The target is the bacterial CRISPR-associated endoribonuclease Cas2.

Target sequence: MLIISYDIANDKIRTKFSKFLTKYGRRIQYSVYEIQNSDRLLSVIQAEIEGTFEPQFSPADTVLIVPISLADEKKIIKYGYGANDDLDFLFIE

Starting minibinder: SPTVEQLAQRLEDAINELRDLAYRVDDPETGARGRSMVRNSSILLAALKQLAETAGPEKREGTKPALRAVIDMVNSSVAAVRRAMS

Modelled complex:
Amino acid sequence: MLIISYDIANDKIRTKFSKFLTKYGRRIQYSVYEIQNSDRLLSVIQAEIEGTFEPQFSPADTVLIVPISLADEKKIIKYGYGANDDLDFLFIE
Amino acid sequence: SPTVEQLAQRLEDAINELRDLAYRVDDPETGARGRSMVRNSSILLAALKQLAETAGPEKREGTKPALRAVIDMVNSSVAAVRRAMS
């Protein structure tokens, strides 16, 4: 399972993003979607974020993709401007 | 090993530290990014707690690594804001 959380300031862009996510999963809270953990779906979602949404982000807009798994290979995928030098996080189980 | 509740408390504490720093930092862009991380990680905390409370044992255990990862992400943001303040 993937959790996608976002904070997008522009109402038009935020609405378009939520409608896009509804195609692949369901909203479980404000600005939080649950998506099946599939490499194919993840690739489609990442391509759309990178190609369509990220270019339109305000400086503080963020999208976080968080896997829910016991596997050692999980990491958070982050889009937008972060406070650190990396766009992706690696974490230790 | 920590419980979901203990990890959730650690995340909440890290979020609170980031919030304080993000409102104090002079660089407006760094402050805005910090506040955005506070909002997004707060939303994630609520979602992960809800999943842990309503999910079966496997999904509940799966929320622990996710909470740890979000804690690490918030702590990295804390460190980045502190560097911008020095």

Every structure and outcome here is a computed prediction, not a laboratory measurement.

## Trial 1: Position 62

Glutamine goes in place of the binder's Gly62, which sits on helix 3 and grazes target Ile68, Ser69 and Leu70. Carrying this substitution, the binder forms a predicted interaction that roughly matches that of the starting design, which remains the reference. Gln62 rests against target Ile68 and Leu70, but the added contact seems to count for little.

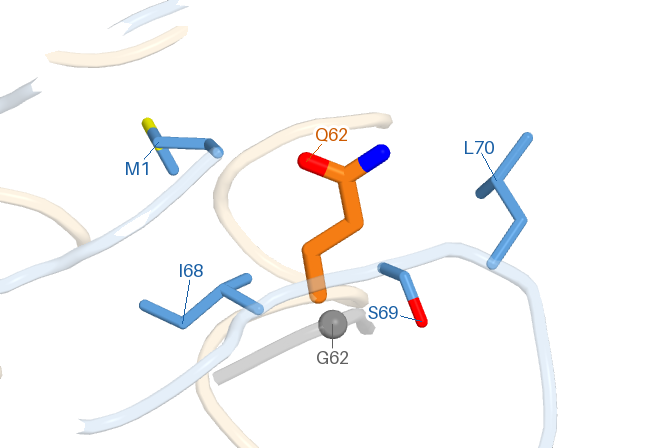
Glutamine (orange) in place of Gly62 (gray), with target Ile68, Ser69 and Leu70 in blue. Dashes in these pictures mark polar contacts in a single prediction; the text goes by what most predictions agree on, which may be fewer bonds.

## Trial 2: Positions 40 and 50

Binder helix 2 takes aspartate in place of Asn40 and glutamate in place of Gln50. Asn40 hydrogen-bonds to target Ser5 and Thr62 and touches Asp7, while Gln50 hydrogen-bonds to target Gln29. Judged against the reference, the variant's predicted hold is far looser. No reliable pose emerges. Repulsion between Asp40 and target Asp7 is plausible, though either substitution could be responsible.

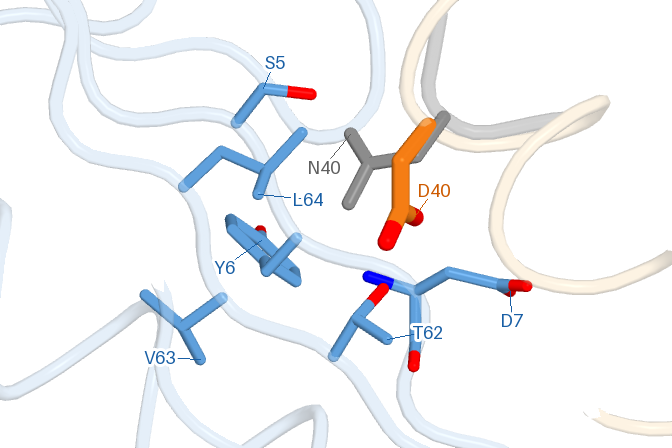
Aspartate in place of Asn40, laid onto the earlier design's pose, with target Ser5, Asp7 and Thr62.

## Trial 3: Position 70

Alanine goes in place of the binder's Val70, which leans on target Ile76 from helix 3. The predicted outcome for engagement is an improvement, and this variant becomes the reference. Ala70 only skims Ile76, but binder Arg33 gains a salt bridge to target Asp85, and binder Ala32 meets target Tyr81. The smaller side chain may let the helices settle differently.

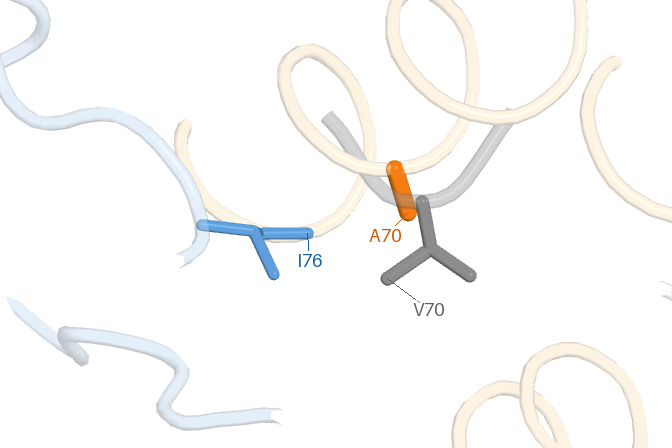
Alanine in place of Val70, beside target Ile76.

## Trial 4: Positions 40 and 62

The binder takes threonine in place of Asn40, which contacts target Thr62 and Leu64, and phenylalanine in place of Gly62, which grazes target Ile68 through Leu70. With both, the modelled interaction is weaker than the reference's. Thr40 retains the packing but loses the hydrogen bond to Thr62, while Phe62 lies against Ile68 and Leu70. Threonine's branched side chain may suit the helix poorly, but neither substitution is isolated.

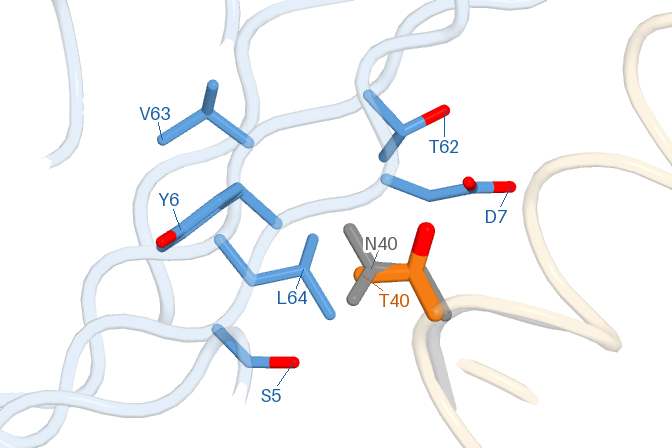
Threonine in place of Asn40, with target Ser5, Thr62 and Leu64.

## Trial 5: Position 47

Histidine goes in place of Ala47 on binder helix 2, where the alanine touches target Val32 and its backbone hydrogen-bonds to target Gln29. Against the reference, the expected hold is much looser. The binder cannot be placed with confidence, probably because a ring is too large for a position so close to the target's strands.

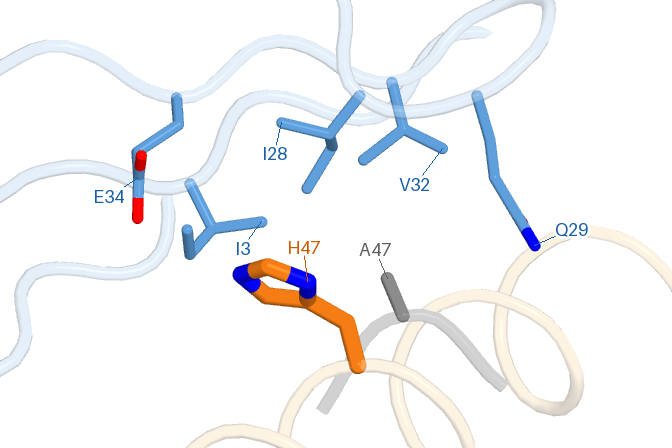
Histidine in place of Ala47, with target Ile28, Gln29 and Val32.

## Trial 6: Position 39

Binder helix 2 receives glutamate in place of Arg39, the salt-bridge partner of target Asp7. The computed outcome for engagement is a large loss, with no dependable pose. The likely cause is charge reversal, which exchanges an attraction for repulsion between two carboxylates.

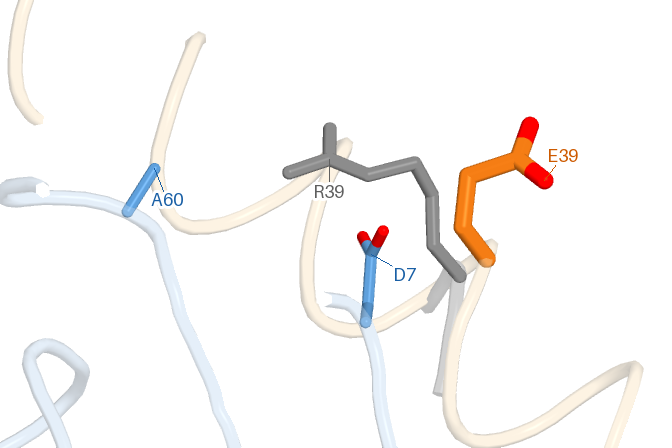
Glutamate in place of Arg39, with target Asp7 and Ala60.

## Trial 7: Positions 36 and 73

The binder takes tryptophan in place of Ser36 on helix 2 and tyrosine in place of Met73 on helix 3. Ser36 brushes target Ala60, Thr62 and Tyr81, while Met73 lies against target Leu64 and Ile76. Carrying both, the binder is predicted to interact far more weakly than the reference. There is no trustworthy pose to inspect, but either ring might crowd the interface.

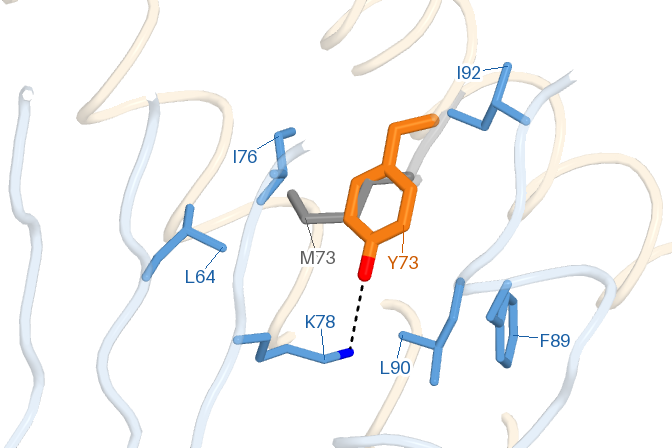
Tyrosine in place of Met73, with target Leu64, Ile76 and Lys78.

## Trial 8: Positions 36 and 73 again

Now the binder has tyrosine in place of Ser36, near target Thr62, and alanine in place of Met73, which covers target Leu64 and Ile76. Compared with the reference, its modelled hold is far looser, and its placement is uncertain. Crowding at 36, lost hydrophobic contact at 73, or both could explain this.

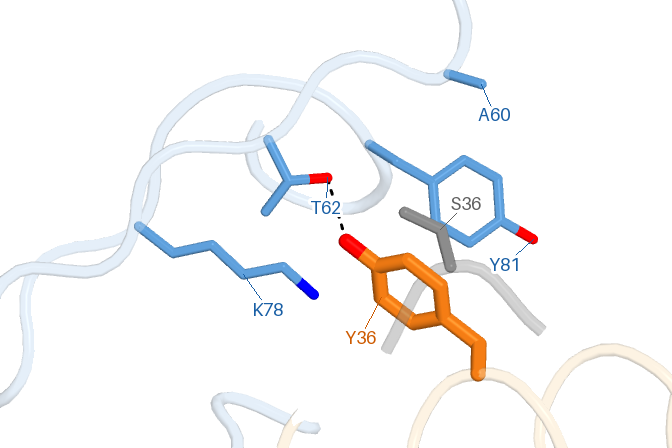
Tyrosine in place of Ser36, with target Ala60, Thr62 and Tyr81.

## Trial 9: Positions 40 and 63

Leucine goes in place of binder Asn40, which hydrogen-bonds to target Thr62, and isoleucine in place of binder Thr63, which skims target Ile68 from helix 3. The predicted result is improved engagement, and both are carried forward. Leu40 rests on target Thr62 and Leu64, while Ile63 still hardly reaches Ile68. Leucine favors helices and may suit this partly nonpolar patch, although the credit cannot be divided.

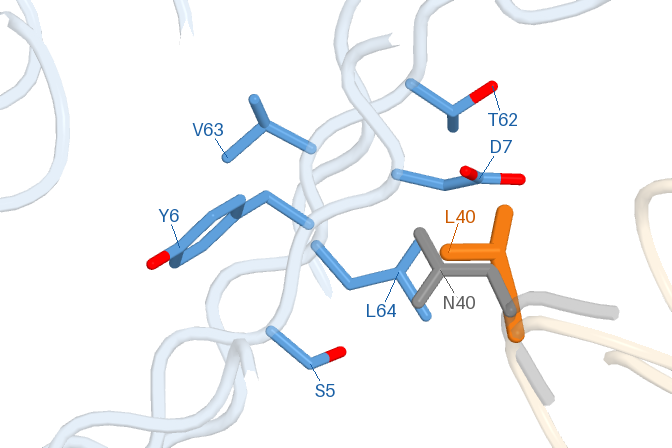
Leucine in place of Asn40, with target Ser5, Thr62 and Leu64.

## Trial 10: Position 65

Binder helix 3 takes asparagine in place of Pro65, which lightly touches target Ser69 through Asp72. With this substitution, the computed interaction is stronger, giving a new reference. Asn65 hydrogen-bonds to the backbone of Ser69 in a target loop. That bond, unavailable to proline's side chain, probably helps, and removing proline may also relax the helix.

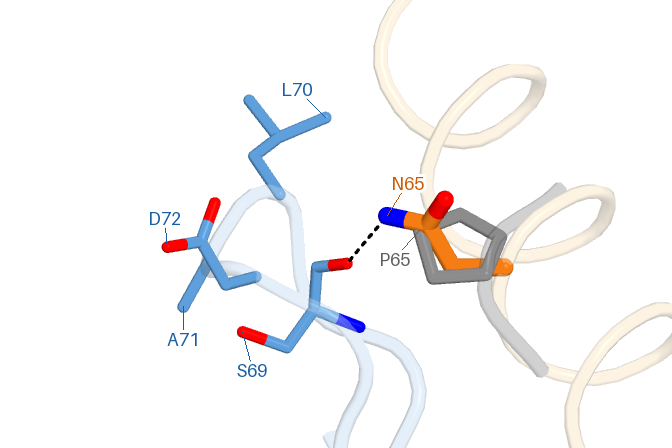
Asparagine in place of Pro65, with target Ser69 through Asp72.

## Trial 11: Position 73

Tryptophan goes in place of binder Met73, which now contacts target Leu64, Ile76 and Lys78. Judged against the reference, the predicted hold is much looser. Trp73 keeps Leu64 and Lys78 but gives up Ile76, and binder Ala47 loses its contact with target Val32. The rigid ring seems unable to fit where flexible methionine does.

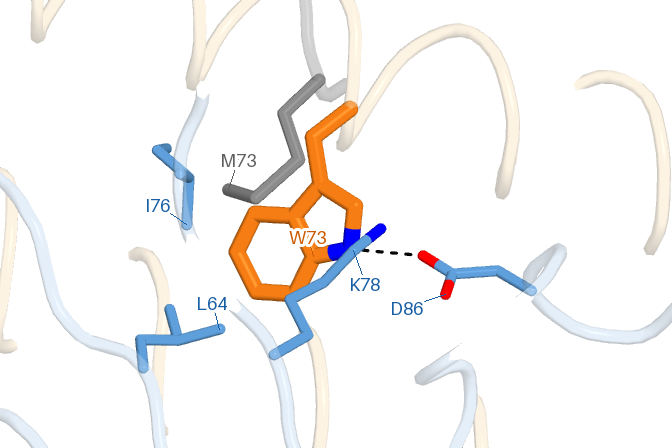
Tryptophan in place of Met73, with target Leu64, Ile76 and Lys78.

## Trial 12: Positions 33 and 40

Binder helix 2 takes methionine in place of Arg33, which contacts target Tyr81 and Asp85, and arginine in place of Leu40, which touches target Tyr6, Asp7 and Thr62. The expected outcome for engagement is a loss. Met33 keeps Tyr81 but forfeits the salt bridge to Asp85, and Arg40 hydrogen-bonds to Thr62 without pairing with Asp7. Either the missing bridge or the unpaired charge could be costly.

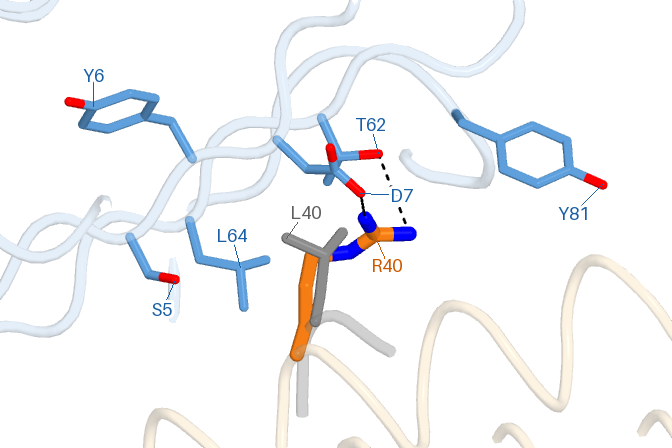
Arginine in place of Leu40, with target Asp7, Thr62 and Leu64.

## Trial 13: Position 43

Glycine goes in place of Ile43 on binder helix 2, a residue in marginal contact with target Ser5, Gln29, Tyr30 and Val32. Carrying it, the binder forms a stronger predicted interaction and becomes the reference. Gly43 itself touches little, but binder Leu40 gains packing and a backbone hydrogen bond with target Ser5, and binder Ser36 hydrogen-bonds to target Asp7. Glycine usually destabilizes a helix, so better seating presumably outweighs that cost.

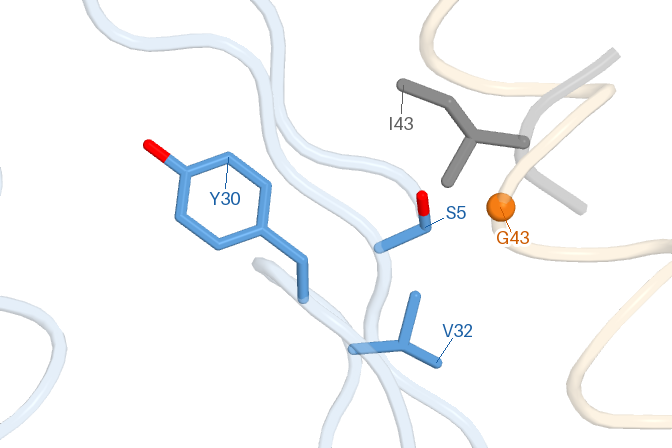
Glycine in place of Ile43, with target Ser5, Tyr30 and Val32.

## Trial 14: Position 47

The binder takes methionine in place of Ala47, which sits against target Ile28 and Val32. Relative to the reference, the modelled hold is far looser. Met47 additionally reaches target Ile3, but binder Ala46 and Leu51 lose their contacts with target Gln29 and Ile28, respectively. As with histidine, extra bulk here probably props the helix away.

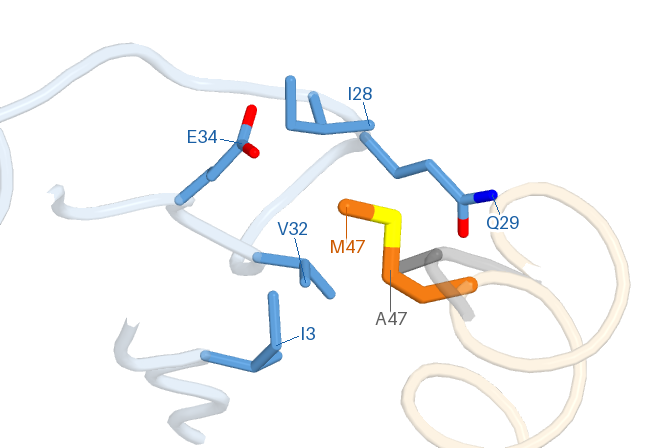
Methionine in place of Ala47, with target Ile3, Ile28 and Val32.

## Trial 15: Positions 69 and 70

Binder helix 3 takes leucine in place of Ala69, which rests on target Ile76, and valine in place of Ala70, which only grazes it. The computed outcome is improved engagement, and both enter the reference. Leu69 spans target Pro67, Lys75 and Ile76, while Val70 meets target Val66, suggesting broader hydrophobic coverage. Since alanine is preferred at 70 in trial 3, valine may fit the altered surroundings better, or leucine may simply offset its cost.

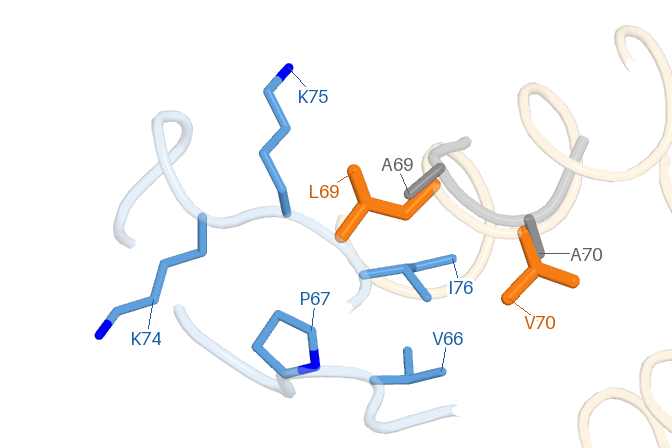
Leucine in place of Ala69 and valine in place of Ala70, with target Val66, Pro67, Lys75 and Ile76.

## Trial 16: Position 51

Threonine goes in place of Leu51, which contacts target Ile3 and Ile28 from binder helix 2. With it, the predicted interaction about matches that of the reference, which stays unchanged. Thr51 touches target Met1 instead, and binder Ala47 loses contact with target Val32. The contacts do not explain why this costs so little.

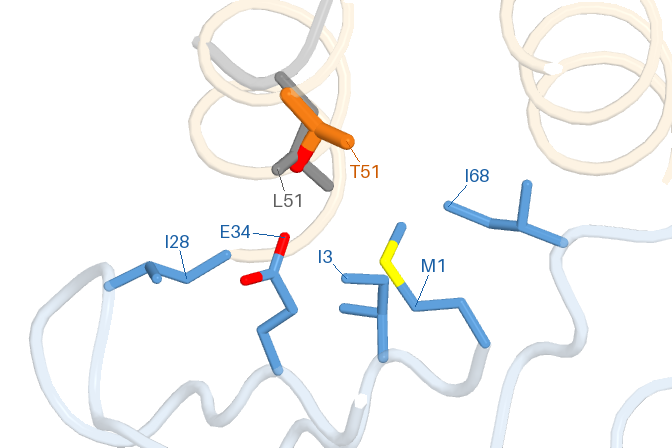
Threonine in place of Leu51, with target Met1, Ile3 and Ile28.

## What the predictions favor

The best design is that of trial 15, with a confidently modelled interface and far better predicted binding than the start. It carries Leu40, Gly43, Ile63, Asn65 and Leu69, with position 70 back at valine.

Its sequence: SPTVEQLAQRLEDAINELRDLAYRVDDPETGARGRSMVRLSSGLLAALKQLAETAGPEKREGIKNALRLVIDMVNSSVAAVRRAMS

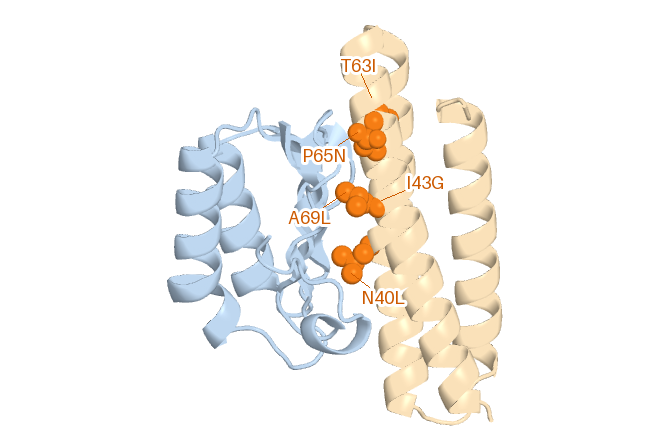
The final complex, with the target pale blue, the binder pale orange and side chains that differ from the start as orange spheres.

The predictions favor two helices seated closely against the target's strands, with medium-sized aliphatic side chains doing much of the packing. Binder Leu40 lies over target Ser5, Thr62 and Leu64, binder Leu44 and Val70 meet target Val66, and binder Leu69 and Met73 share target Ile76.

Polar contacts complete the interface. The best supported is a positive charge at binder position 39 facing target Asp7, followed by a hydrogen-bonding side chain at 65 for the backbone of target Ser69. Binder Arg33, Ser36 and Gln50 hydrogen-bond to target Tyr81, Asp7 and Gln29, respectively, though none is tested alone.

Small residues are favored at binder positions 43 and 47, while 51 and 62 appear more tolerant. The predictions argue against an acid at 39, bulk at 47 and tryptophan at 73. On the less certain evidence of paired substitutions, they also disfavor aromatic rings at 36 and a charge of either sign at 40.